# Mutating a Nanobody Against a Muconolactone Isomerase Domain, Round by Round

A tyrosine in a loop of the target gives this binding site its most recognizable feature: a broad aromatic ring with a polar hydroxyl, beside a largely nonpolar surface. The target is a muconolactone isomerase domain-containing protein from Anaerolineae, and the binder is a nanobody, a single antibody domain. Every structure and every binding outcome below was calculated; none was measured at the bench.

Target sequence: MKFLASNQMKQAPTAEVMALFPAEQARVAELMAQGVLEKLYVAADYSKAWLVFQAESEEIARQAVESLPLHKFLQVELTPLAEMN

Starting nanobody, the first template: QVQLVESGGGLVQAGGSLRLSCAASGSISSSRIEGWYRQAPGKERELVAAIMAGGRTDYADSVKGRFTISRDNAKNTVYLQMNSLKPEDTAVYYCNFLLGGGSVFVVYGGFYWGKGTPVTVSS

Computed backbone of the complex, before any changes:
């Protein structure tokens, strides 16, 4: 099943957030190599990001979202996606 | 597309000083956040210093009081002045820019890494 994670910033970026950028990039690459993270989209004005996950359940998708180092600084809404004919 | 070029690294004795430069080429907004990172062999890349869009600075505890980040917007250049250098400061130093008014979402597709500039501090 596919799940859409819709992300917004909770706060302006800080040095604490910037310190996590290398780890975030590494975890994203890991999830993509595993086929768990399929695709990322960033709004043209950089105000939002959307991540598409492939998982057997919403619980598994949520665990993948929560494994991202920046997760605690983001407001995330997880939406199951239907496969359309 | 922005290209980043780090320079100013080298070999220096403990207690010495170096000034690193990071020049950006291409079109970039004056509203940006810049950071210096470093990576010692076998270690993770770590943030050393940051300067925010409004000019506020922040430093890793290990370098506070010794390192100073600064920015020259007219030259699209950021600097790291490193004083009182120690052997544990030995690393490859990288700069990076947060474009788009400081959005964290550049981490997914617009966060640029240069080649870095190596710094070796001998005892």
């Amino acid at each position: 099943m596919k799940f859409l994670a819709s992300n917004q910033m909770k706060q302006a970026p800080t040095a604490e957030v910037m310190a996590l950028f290398p780890a975030e990039q590494a975890r994203v690459a890991e999830l993509m190599a595993q086929g768990v993270l399929e695709k990322l989209y960033v709004a043209a004005d950089y105000s939002k990001a959307w991540l598409v996950f492939q998982a057997e359940s919403e619980e598994i998708a949520r665990q993948a979202v929560e494994s991202l180092p920046l997760h605690k600084f983001l407001q995330v809404e997880l939406t199951p996606l239907a496969e359309m004919n | 597309q922005v290209q980043l070029v780090e320079s100013g690294g080298g070999l220096v004795q403990a207690g010495g000083s170096l000034r690193l430069s990071c020049a950006a080429s291409g079109s970039i907004s004056s509203s940006r956040i810049e950071g210096w990172y470093r990576q010692a062999p076998g270690k993770e890349r770590e943030l050393v210093a940051a300067i925010m869009a409004g000019g506020r600075t922040d430093y890793a505890d290990s370098v506070k009081g010794r390192f100073t980040i600064s920015r020259d917007n007219a030259k699209n250049t950021v600097y790291l002045q490193m004083n009182s250098l120690k052997p544990e400061d030995t690393a490859v130093y990288y700069c990076n820019f947060l474009l788009g008014g400081g959005s964290v979402f550049v981490v997914y597709g617009g966060f640029y890494w240069g080649k870095g500039t190596p710094v070796t501090v001998s005892s």

Residues are numbered sequentially along each chain, not by an antibody scheme. The tyrosine is target Y46. Around it lie target strand residues such as N7, V42 and A49, and a helix presenting M18, F21, E24 and Q25. In the starting model, most contacts came from the binder's third loop, CDR3. V104, F105 and Y108 covered nonpolar surface, while S103 met Y46. CDR1, CDR2 and the framework touched the helix and the loop before it.

Each round mutated the current template. Mutations were carried forward only if predicted binding improved; otherwise the next round began from the same template.

## Round 1: I33L

I33, in the binder's CDR1, rested against target M18. The mutation I33→L was predicted to yield a binder that gripped the target just as firmly as the template, which therefore stayed unchanged. L33 kept M18 and added a contact with target P13. The likely reason is that leucine and isoleucine are similar in size and equally nonpolar.

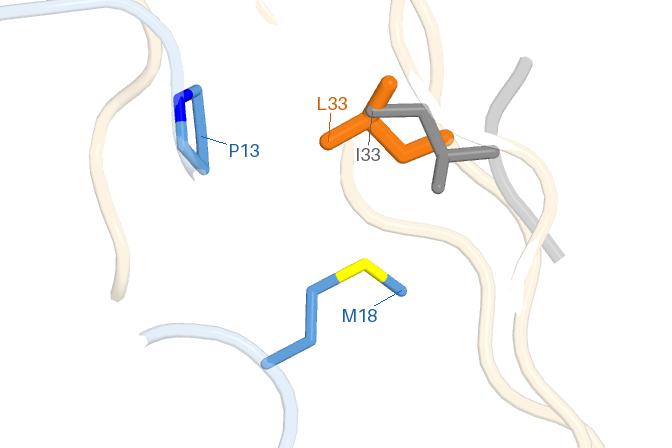
Close-up of I33L, with the old side chain in gray, the new one in orange, and target residues P13 and M18 in blue. These views use one predicted model apiece and draw its polar contacts as dashes; the discussion ignores those that don't recur across predictions.

## Round 2: A50P, G100N and Y108F

A50, in CDR2, touched target M18, and G100, in CDR3, sat near Y46. Y108, also in CDR3, hydrogen bonded to target E24 and covered E24, V28, L40, V42, A49 and L51. Together, A50→P, G100→N and Y108→F were predicted to render the binder less potent than the template. P50 kept M18, and the N100 side chain bonded to the backbone of target D45. F108 retained only E24, V28 and L40. Loss of the tyrosine hydroxyl, and with it the bond to E24, may have contributed, but the round cannot separate the three mutations.

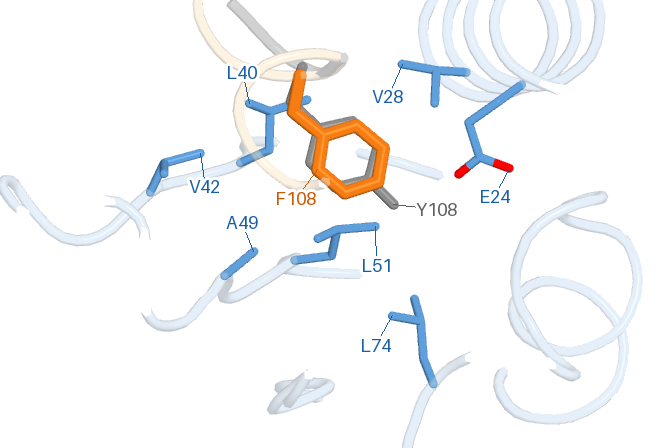
Close-up of Y108F with target residues E24, V28, L40, V42, A49, L51 and L74.

## Round 3: F105S and F111H

Both residues belong to CDR3. F105 spanned target N7, Q8, M9, V42, S47, K48, A49 and L74, while F111 lay against F21. On the prediction, I'd call F105→S with F111→H a loser for binding the target. S105 was left with only a marginal approach to Y46, and H111 exchanged F21 for a hydrogen bond to Q25. Nearby, S103 lost its packing against Y46, and V104 lost P13 and F21. Two smaller or more polar side chains probably covered the nonpolar surface less well.

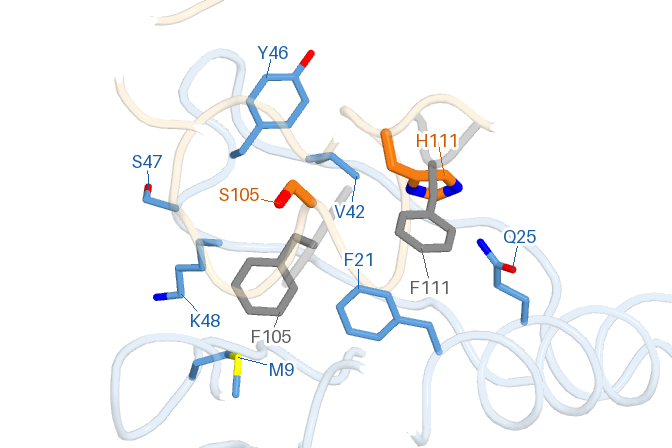
Close-up of F105S and F111H with target residues M9, F21, Q25, V42, Y46, S47 and K48.

## Round 4: L98T and F111G

L98, at the start of CDR3, touched target M18 and F21; F111 also met F21. The pair L98→T and F111→G was predicted to yield a binder that gripped the target less firmly than the template. T98 kept F21 but lost M18, and G111 made no lasting contact. Less nonpolar bulk near F21 is a plausible cause, with the two contributions unresolved.

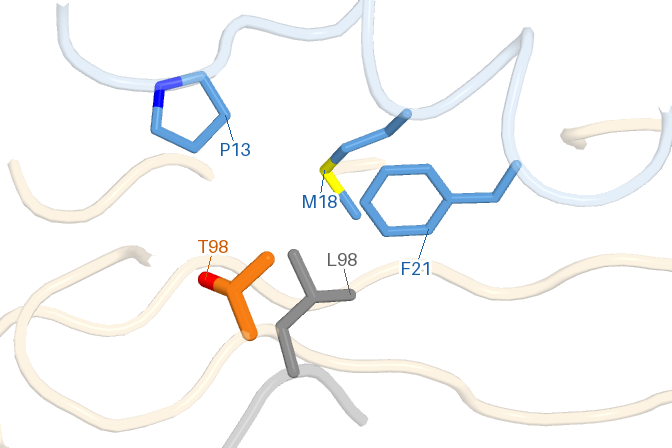
Close-up of L98T with target residues P13, M18 and F21.

## Round 5: V107T and Y108N

V107, in CDR3, touched target F21, E24 and Q25, and its backbone hydrogen bonded to Q25. Its neighbor Y108 held E24 and the surface from V28 to L51. V107→T with Y108→N may have rendered the binder less potent than the template, according to the prediction. T107 kept only E24, and N108 only L40. S103 lost both its hydrogen bond and its packing at Y46, and V104 lost M9. Asparagine is smaller than tyrosine and lacks its ring, so it probably covered this nonpolar patch poorly.

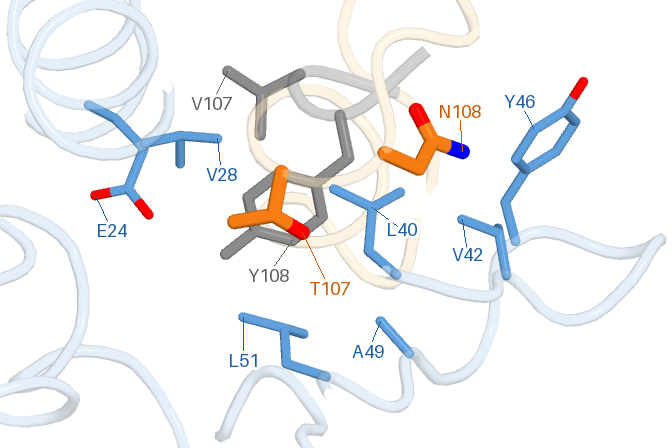
Close-up of Y108N and V107T with target residues E24, V28, L40, V42, Y46, A49 and L51.

## Round 6: V107H and Y108A

The same two template residues, V107 against F21, E24 and Q25 and Y108 across the E24 to L51 surface, were replaced differently. I'd call V107→H with Y108→A a predicted loser for binding the target. H107 hydrogen bonded to E24 and reached V28 and L40, but A108 kept only V42. F111 gained Q25, while S103 lost its packing on Y46 and V104 lost M9 and V17. The new histidine contacts apparently did not compensate for the lost tyrosine bulk.

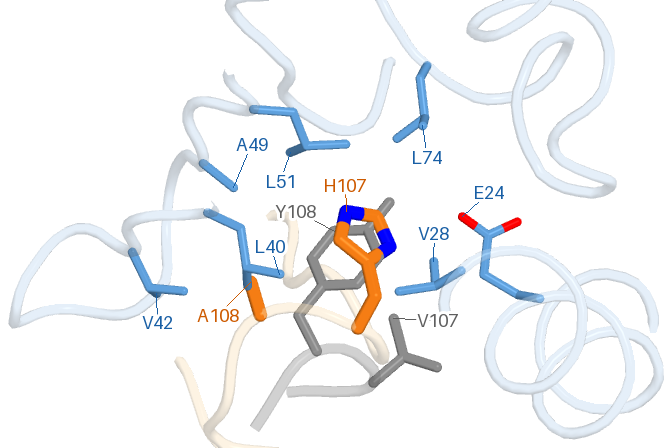
Close-up of Y108A and V107H with target residues E24, V28, L40, V42, A49, L51 and L74.

## Round 7: G35S and F105T

G35, in CDR1, came close to target M18, and F105 covered its broad patch from N7 to L74. G35→S with F105→T was predicted to yield a binder with a weaker grip on the target than the template's. S35 stayed near M18. T105 bonded through its side chain to the backbone of Y46, yet kept only K48 and A49 from the old patch. V104 gained L74 and F111 gained Q25, but M52 lost T14 and A15, and V107 lost its backbone bond to Q25. Threonine is smaller than phenylalanine and has no ring, which may explain part of the decline.

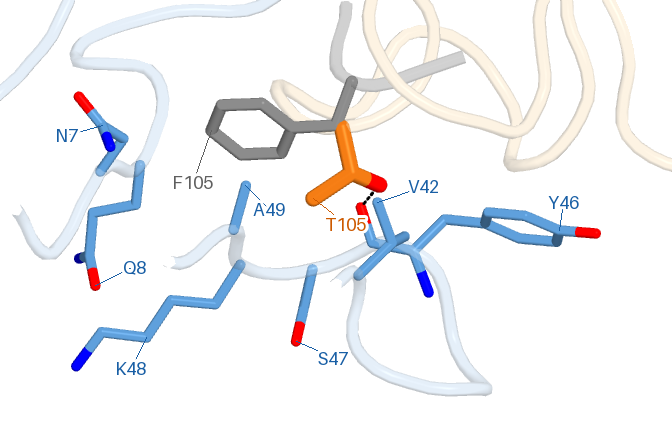
Close-up of F105T with target residues N7, Q8, V42, Y46, S47, K48 and A49.

## Round 8: F111P

F111, which touched target F21, was mutated alone. F111→P was predicted to render the binder less potent at binding the target than the template. P111 made no lasting contact with the target. This round isolates the position: proline lacks the aromatic ring, and the lost contact with F21 is the likeliest cause.

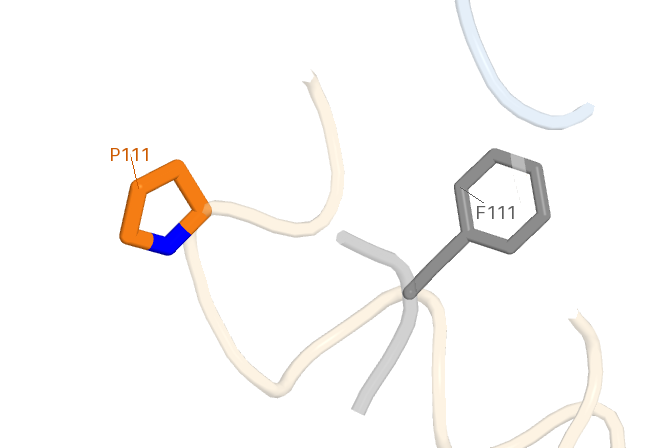
Close-up of F111P, with the old binder laid onto the new pose and no target residue close enough to be drawn.

## Round 9: G35D, V107H and Y108W

G35 sat near target M18, V107 touched F21, E24 and Q25, and Y108 held E24 and its nonpolar surroundings. I'd call the trio G35→D, V107→H and Y108→W a heavy loser for binding the target, as predicted. D35 remained near M18, and H107 kept only F21. W108 met N7, L51 and L74, abandoning E24. M52 also lost T14, and V104 lost V17. Tryptophan is larger than tyrosine and may not have fitted the same space, though the other mutations could share the blame.

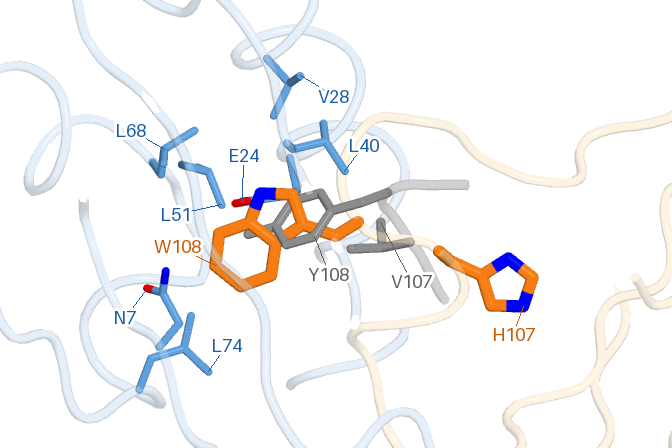
Close-up of Y108W and V107H with target residues N7, E24, V28, L40, L51, L68 and L74.

## Round 10: I33Q and G35D

Both mutations fell in CDR1, where I33 touched target M18 and G35 approached it. I33→Q with G35→D was predicted to yield a binder that gripped the target far less firmly than the template. Q33 and D35 each came only marginally close to M18. Contacts from A50 to M18 and from M52 to T14 and A15 disappeared, while F111 gained Q25. A polar and a charged side chain probably suited nonpolar M18 poorly.

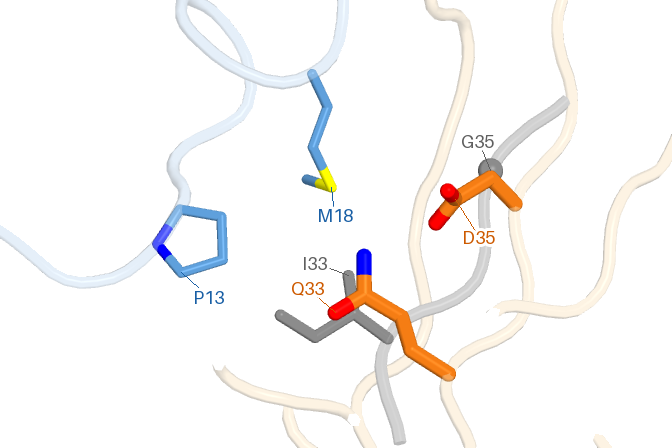
Close-up of I33Q and G35D with target residues P13 and M18.

## Round 11: F105Y and F111G

F105 still covered the N7 to L74 patch, and F111 still met F21. F105→Y with F111→G may have rendered the binder less potent than the template, by prediction. Y105 hydrogen bonded to N7 but packed only against N7, A49 and L74. G111 lost lasting contact, L47 lost A15, and V104 lost P13 and V17. The missing ring at position 111 is a likely contributor, in line with round 8.

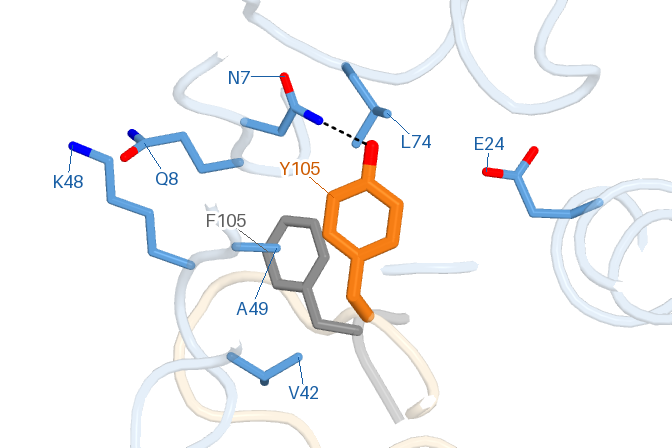
Close-up of F105Y with target residues N7, Q8, E24, V42, K48, A49 and L74.

## Round 12: L98P and V107S

L98 touched target M18 and F21, while V107 touched F21, E24 and Q25 and made its backbone bond to Q25. I'd call L98→P with V107→S a loser for binding the target, on the prediction. P98 only skirted F21, and S107 kept F21 alone, without the backbone bond. Reduced nonpolar coverage of the helix probably mattered, but the shares of the two mutations are unknown.

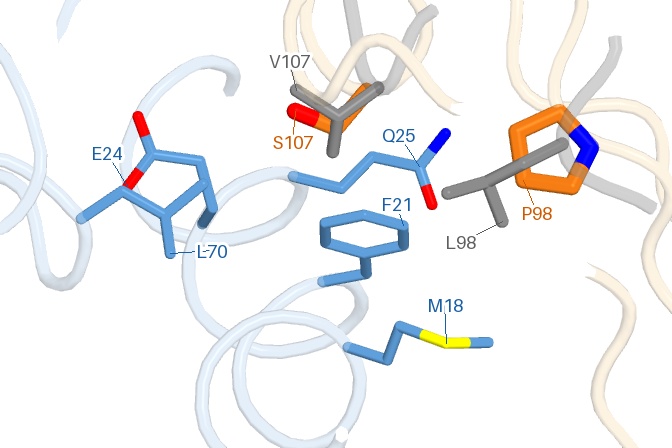
Close-up of V107S and L98P with target residues M18, F21, E24, Q25 and L70.

## Round 13: S103L

S103, in CDR3, packed against Y46, and its side chain hydrogen bonded to that residue's backbone. S103→L, made alone, was predicted to yield a binder that held the target less firmly than the template. L103 still touched Y46, and F105 gained contact with it, but the hydrogen bond was gone and V104 lost P13 and V17. Leucine's side chain cannot hydrogen bond, which likely explains at least part of the loss.

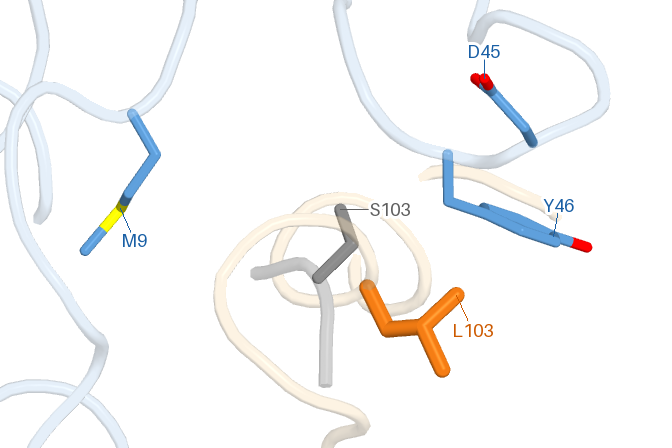
Close-up of S103L with target residues M9, D45 and Y46.

## Round 14: V106R

V106, in CDR3, lay against Y46. V106→R, made alone, was predicted to render the binder more potent at binding the target than the template, and it was carried forward. R106 kept the contact with Y46, while A50 lost M18 and V104 lost P13. The contacts do not explain the gain. One possibility is that a longer, polar side chain suits this tyrosine-bearing loop better than valine.

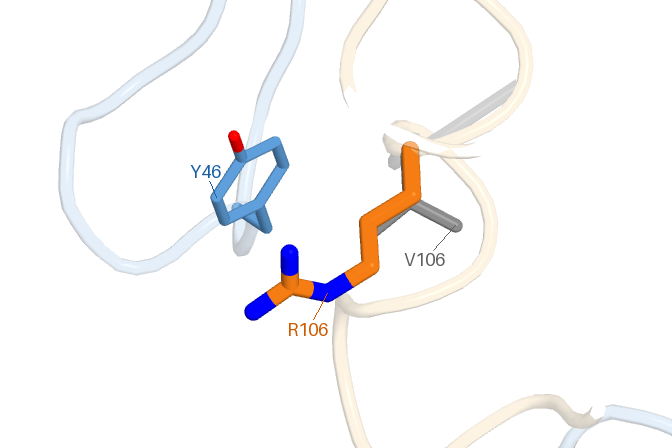
Close-up of V106R with target residue Y46.

## Round 15: F105Y

In the new template, carrying R106, F105 touched target N7, Q8, S47, K48, A49 and L74. I'd call F105→Y, now alone, a predicted loser for binding the target. Y105 nevertheless gained V42 and Y46, and its side chain hydrogen bonded to the backbones of N7, Q8 and M9. A50 regained M18, while W113 lost P22. The contacts do not account for the decline; a cost of placing a polar hydroxyl in this patch is one possibility.

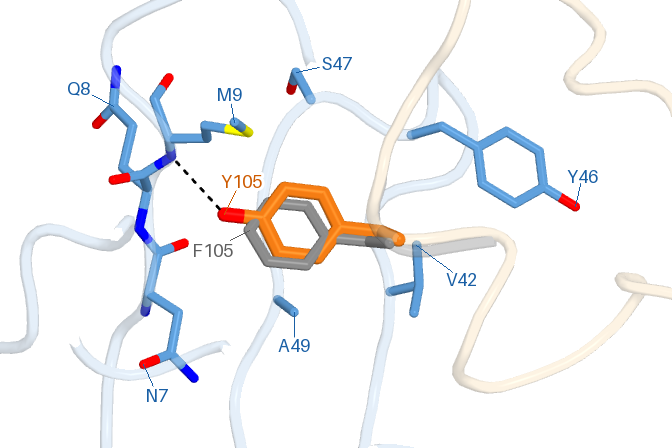
Close-up of F105Y with target residues N7, Q8, M9, V42, Y46, S47 and A49.

## Round 16: E34M, M52Y and L99P

E34, in CDR1, sat near target M18; M52, in CDR2, near P13, T14 and A15; and L99, in CDR3, near P13. None made more than marginal contact. E34→M, M52→Y and L99→P were predicted to yield a binder that gripped the target more firmly than the template, and all three were carried forward. Y52 packed against T14 and A15, and its side chain bonded to the backbone of A15. M34 and P99 made no lasting contact. R32 gained packing and a side-chain bond to the backbone of P13, and V104 gained L70. Tyrosine's ring and hydroxyl offer a plausible reason, but no round isolated M52→Y.

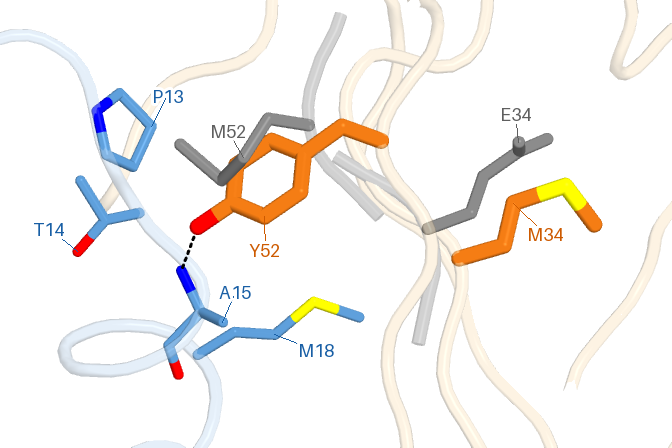
Close-up of M52Y and E34M with target residues P13, T14, A15 and M18.

## Round 17: L98V and F105Y

In the updated template, L98 touched target P13 and F21, while F105 held N7, Q8, S47, K48, A49 and L74. L98→V with F105→Y may have rendered the binder less potent than the template, again by prediction. V98 met M18 and F21. Y105 added V42 and side-chain bonds to the backbones of Q8 and M9. L47 gained M18, but V104 lost L70 and F111 lost M18. As in round 15, extra contacts from Y105 did not bring a better prediction, and the contacts leave the reason unclear.

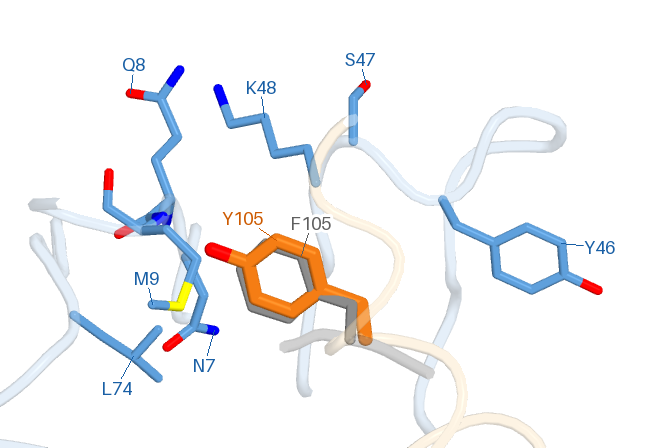
Close-up of F105Y with target residues N7, Q8, M9, Y46, S47, K48 and L74.

## Round 18: V107I and G109P

V107 now touched target F21, E24, Q25 and L70 and kept its backbone bond to Q25. G109, also in CDR3, made a backbone bond to Y46. I'd call V107→I with G109→P a loser for binding the target, as computed. I107 kept F21 and E24, and P109 touched V42, but both backbone bonds vanished and F111 lost M18. Proline's rigid backbone may have disturbed the loop, though isoleucine's part cannot be excluded.

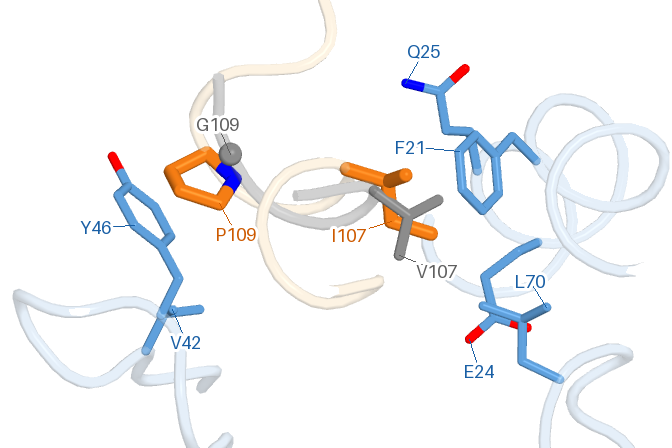
Close-up of V107I and G109P with target residues F21, E24, Q25, V42, Y46 and L70.

## Round 19: R106H and G109D

R106 packed against Y46, and G109 bonded to Y46 through its backbone. R106→H with G109→D was predicted to yield a binder that gripped the target more firmly than the template, and both were carried forward. H106 still packed against Y46, while D109 hydrogen bonded to it through its side chain. Aspartate supplies a polar group that glycine lacks, a plausible advantage beside a tyrosine, but the pair was never separated.

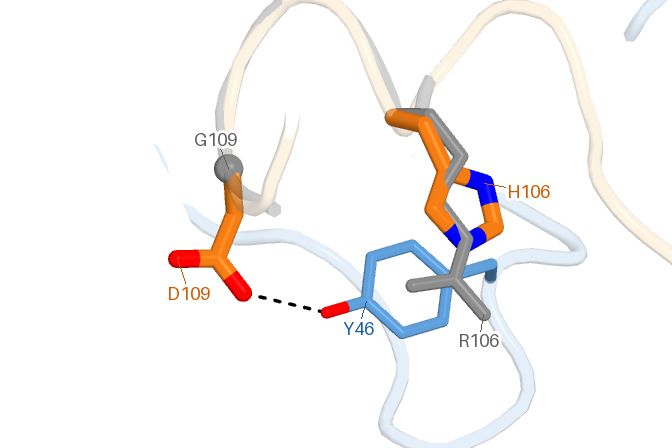
Close-up of G109D and R106H with target residue Y46.

## The Final Design

The round 19 binder was the best of the series, with predicted binding far better than the starting nanobody's. It differs by E34→M, M52→Y, L99→P, V106→H and G109→D.

Final nanobody: QVQLVESGGGLVQAGGSLRLSCAASGSISSSRIMGWYRQAPGKERELVAAIYAGGRTDYADSVKGRFTISRDNAKNTVYLQMNSLKPEDTAVYYCNFLPGGGSVFHVYDGFYWGKGTPVTVSS

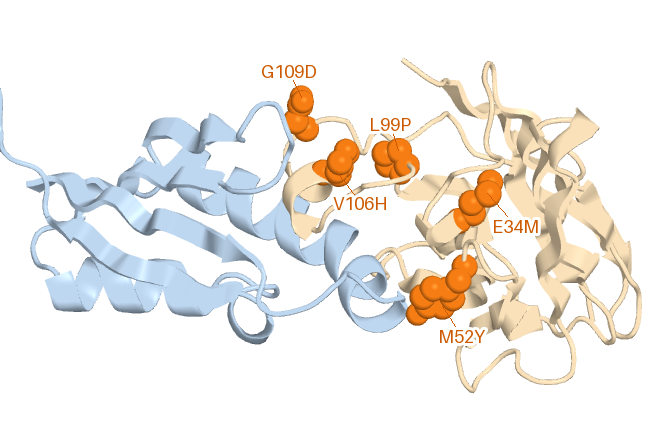
The whole final complex, with the target in pale blue, the binder in pale orange, and the side chains that differ from the start as orange spheres.

## What This Target Wants from a Binder

The predictions favor a CDR3 that covers the nonpolar surface with well-fitted side chains and meets Y46 with polar ones. Position 105 favored phenylalanine: tyrosine lowered predicted binding even alone, and serine and threonine appeared only in weaker combinations. Position 111 also favored phenylalanine, as the single change to proline showed; histidine and glycine fared no better in company.

Tyrosine at 108 combines a ring for the nonpolar patch with a bond to E24. Phenylalanine, asparagine, alanine and tryptophan all appeared in weaker designs, though never alone. The same caution applies to V107 and L98, where every replacement came with another mutation. At 107, each losing set also lost the backbone bond to Q25.

Around Y46, serine at 103 was favored over leucine, which cannot hydrogen bond. Arginine at 106 improved on valine by itself; histidine there and aspartate at 109 improved the prediction only as a pair. Near T14 and A15, tyrosine at 52 looks promising, with its credit shared with E34→M and L99→P.

Beside M18, position 33 accepted either isoleucine or leucine. The predictions advise against polar or charged groups here: both of the steepest declines included G35→D, although other mutations accompanied it. Proline also calls for care in CDR3. It was unfavorable alone at 111 and in sets at 98 and 109, yet position 99 carried it in an improved design. Finally, added contacts are no guarantee: Y105 gained several and still ranked lower.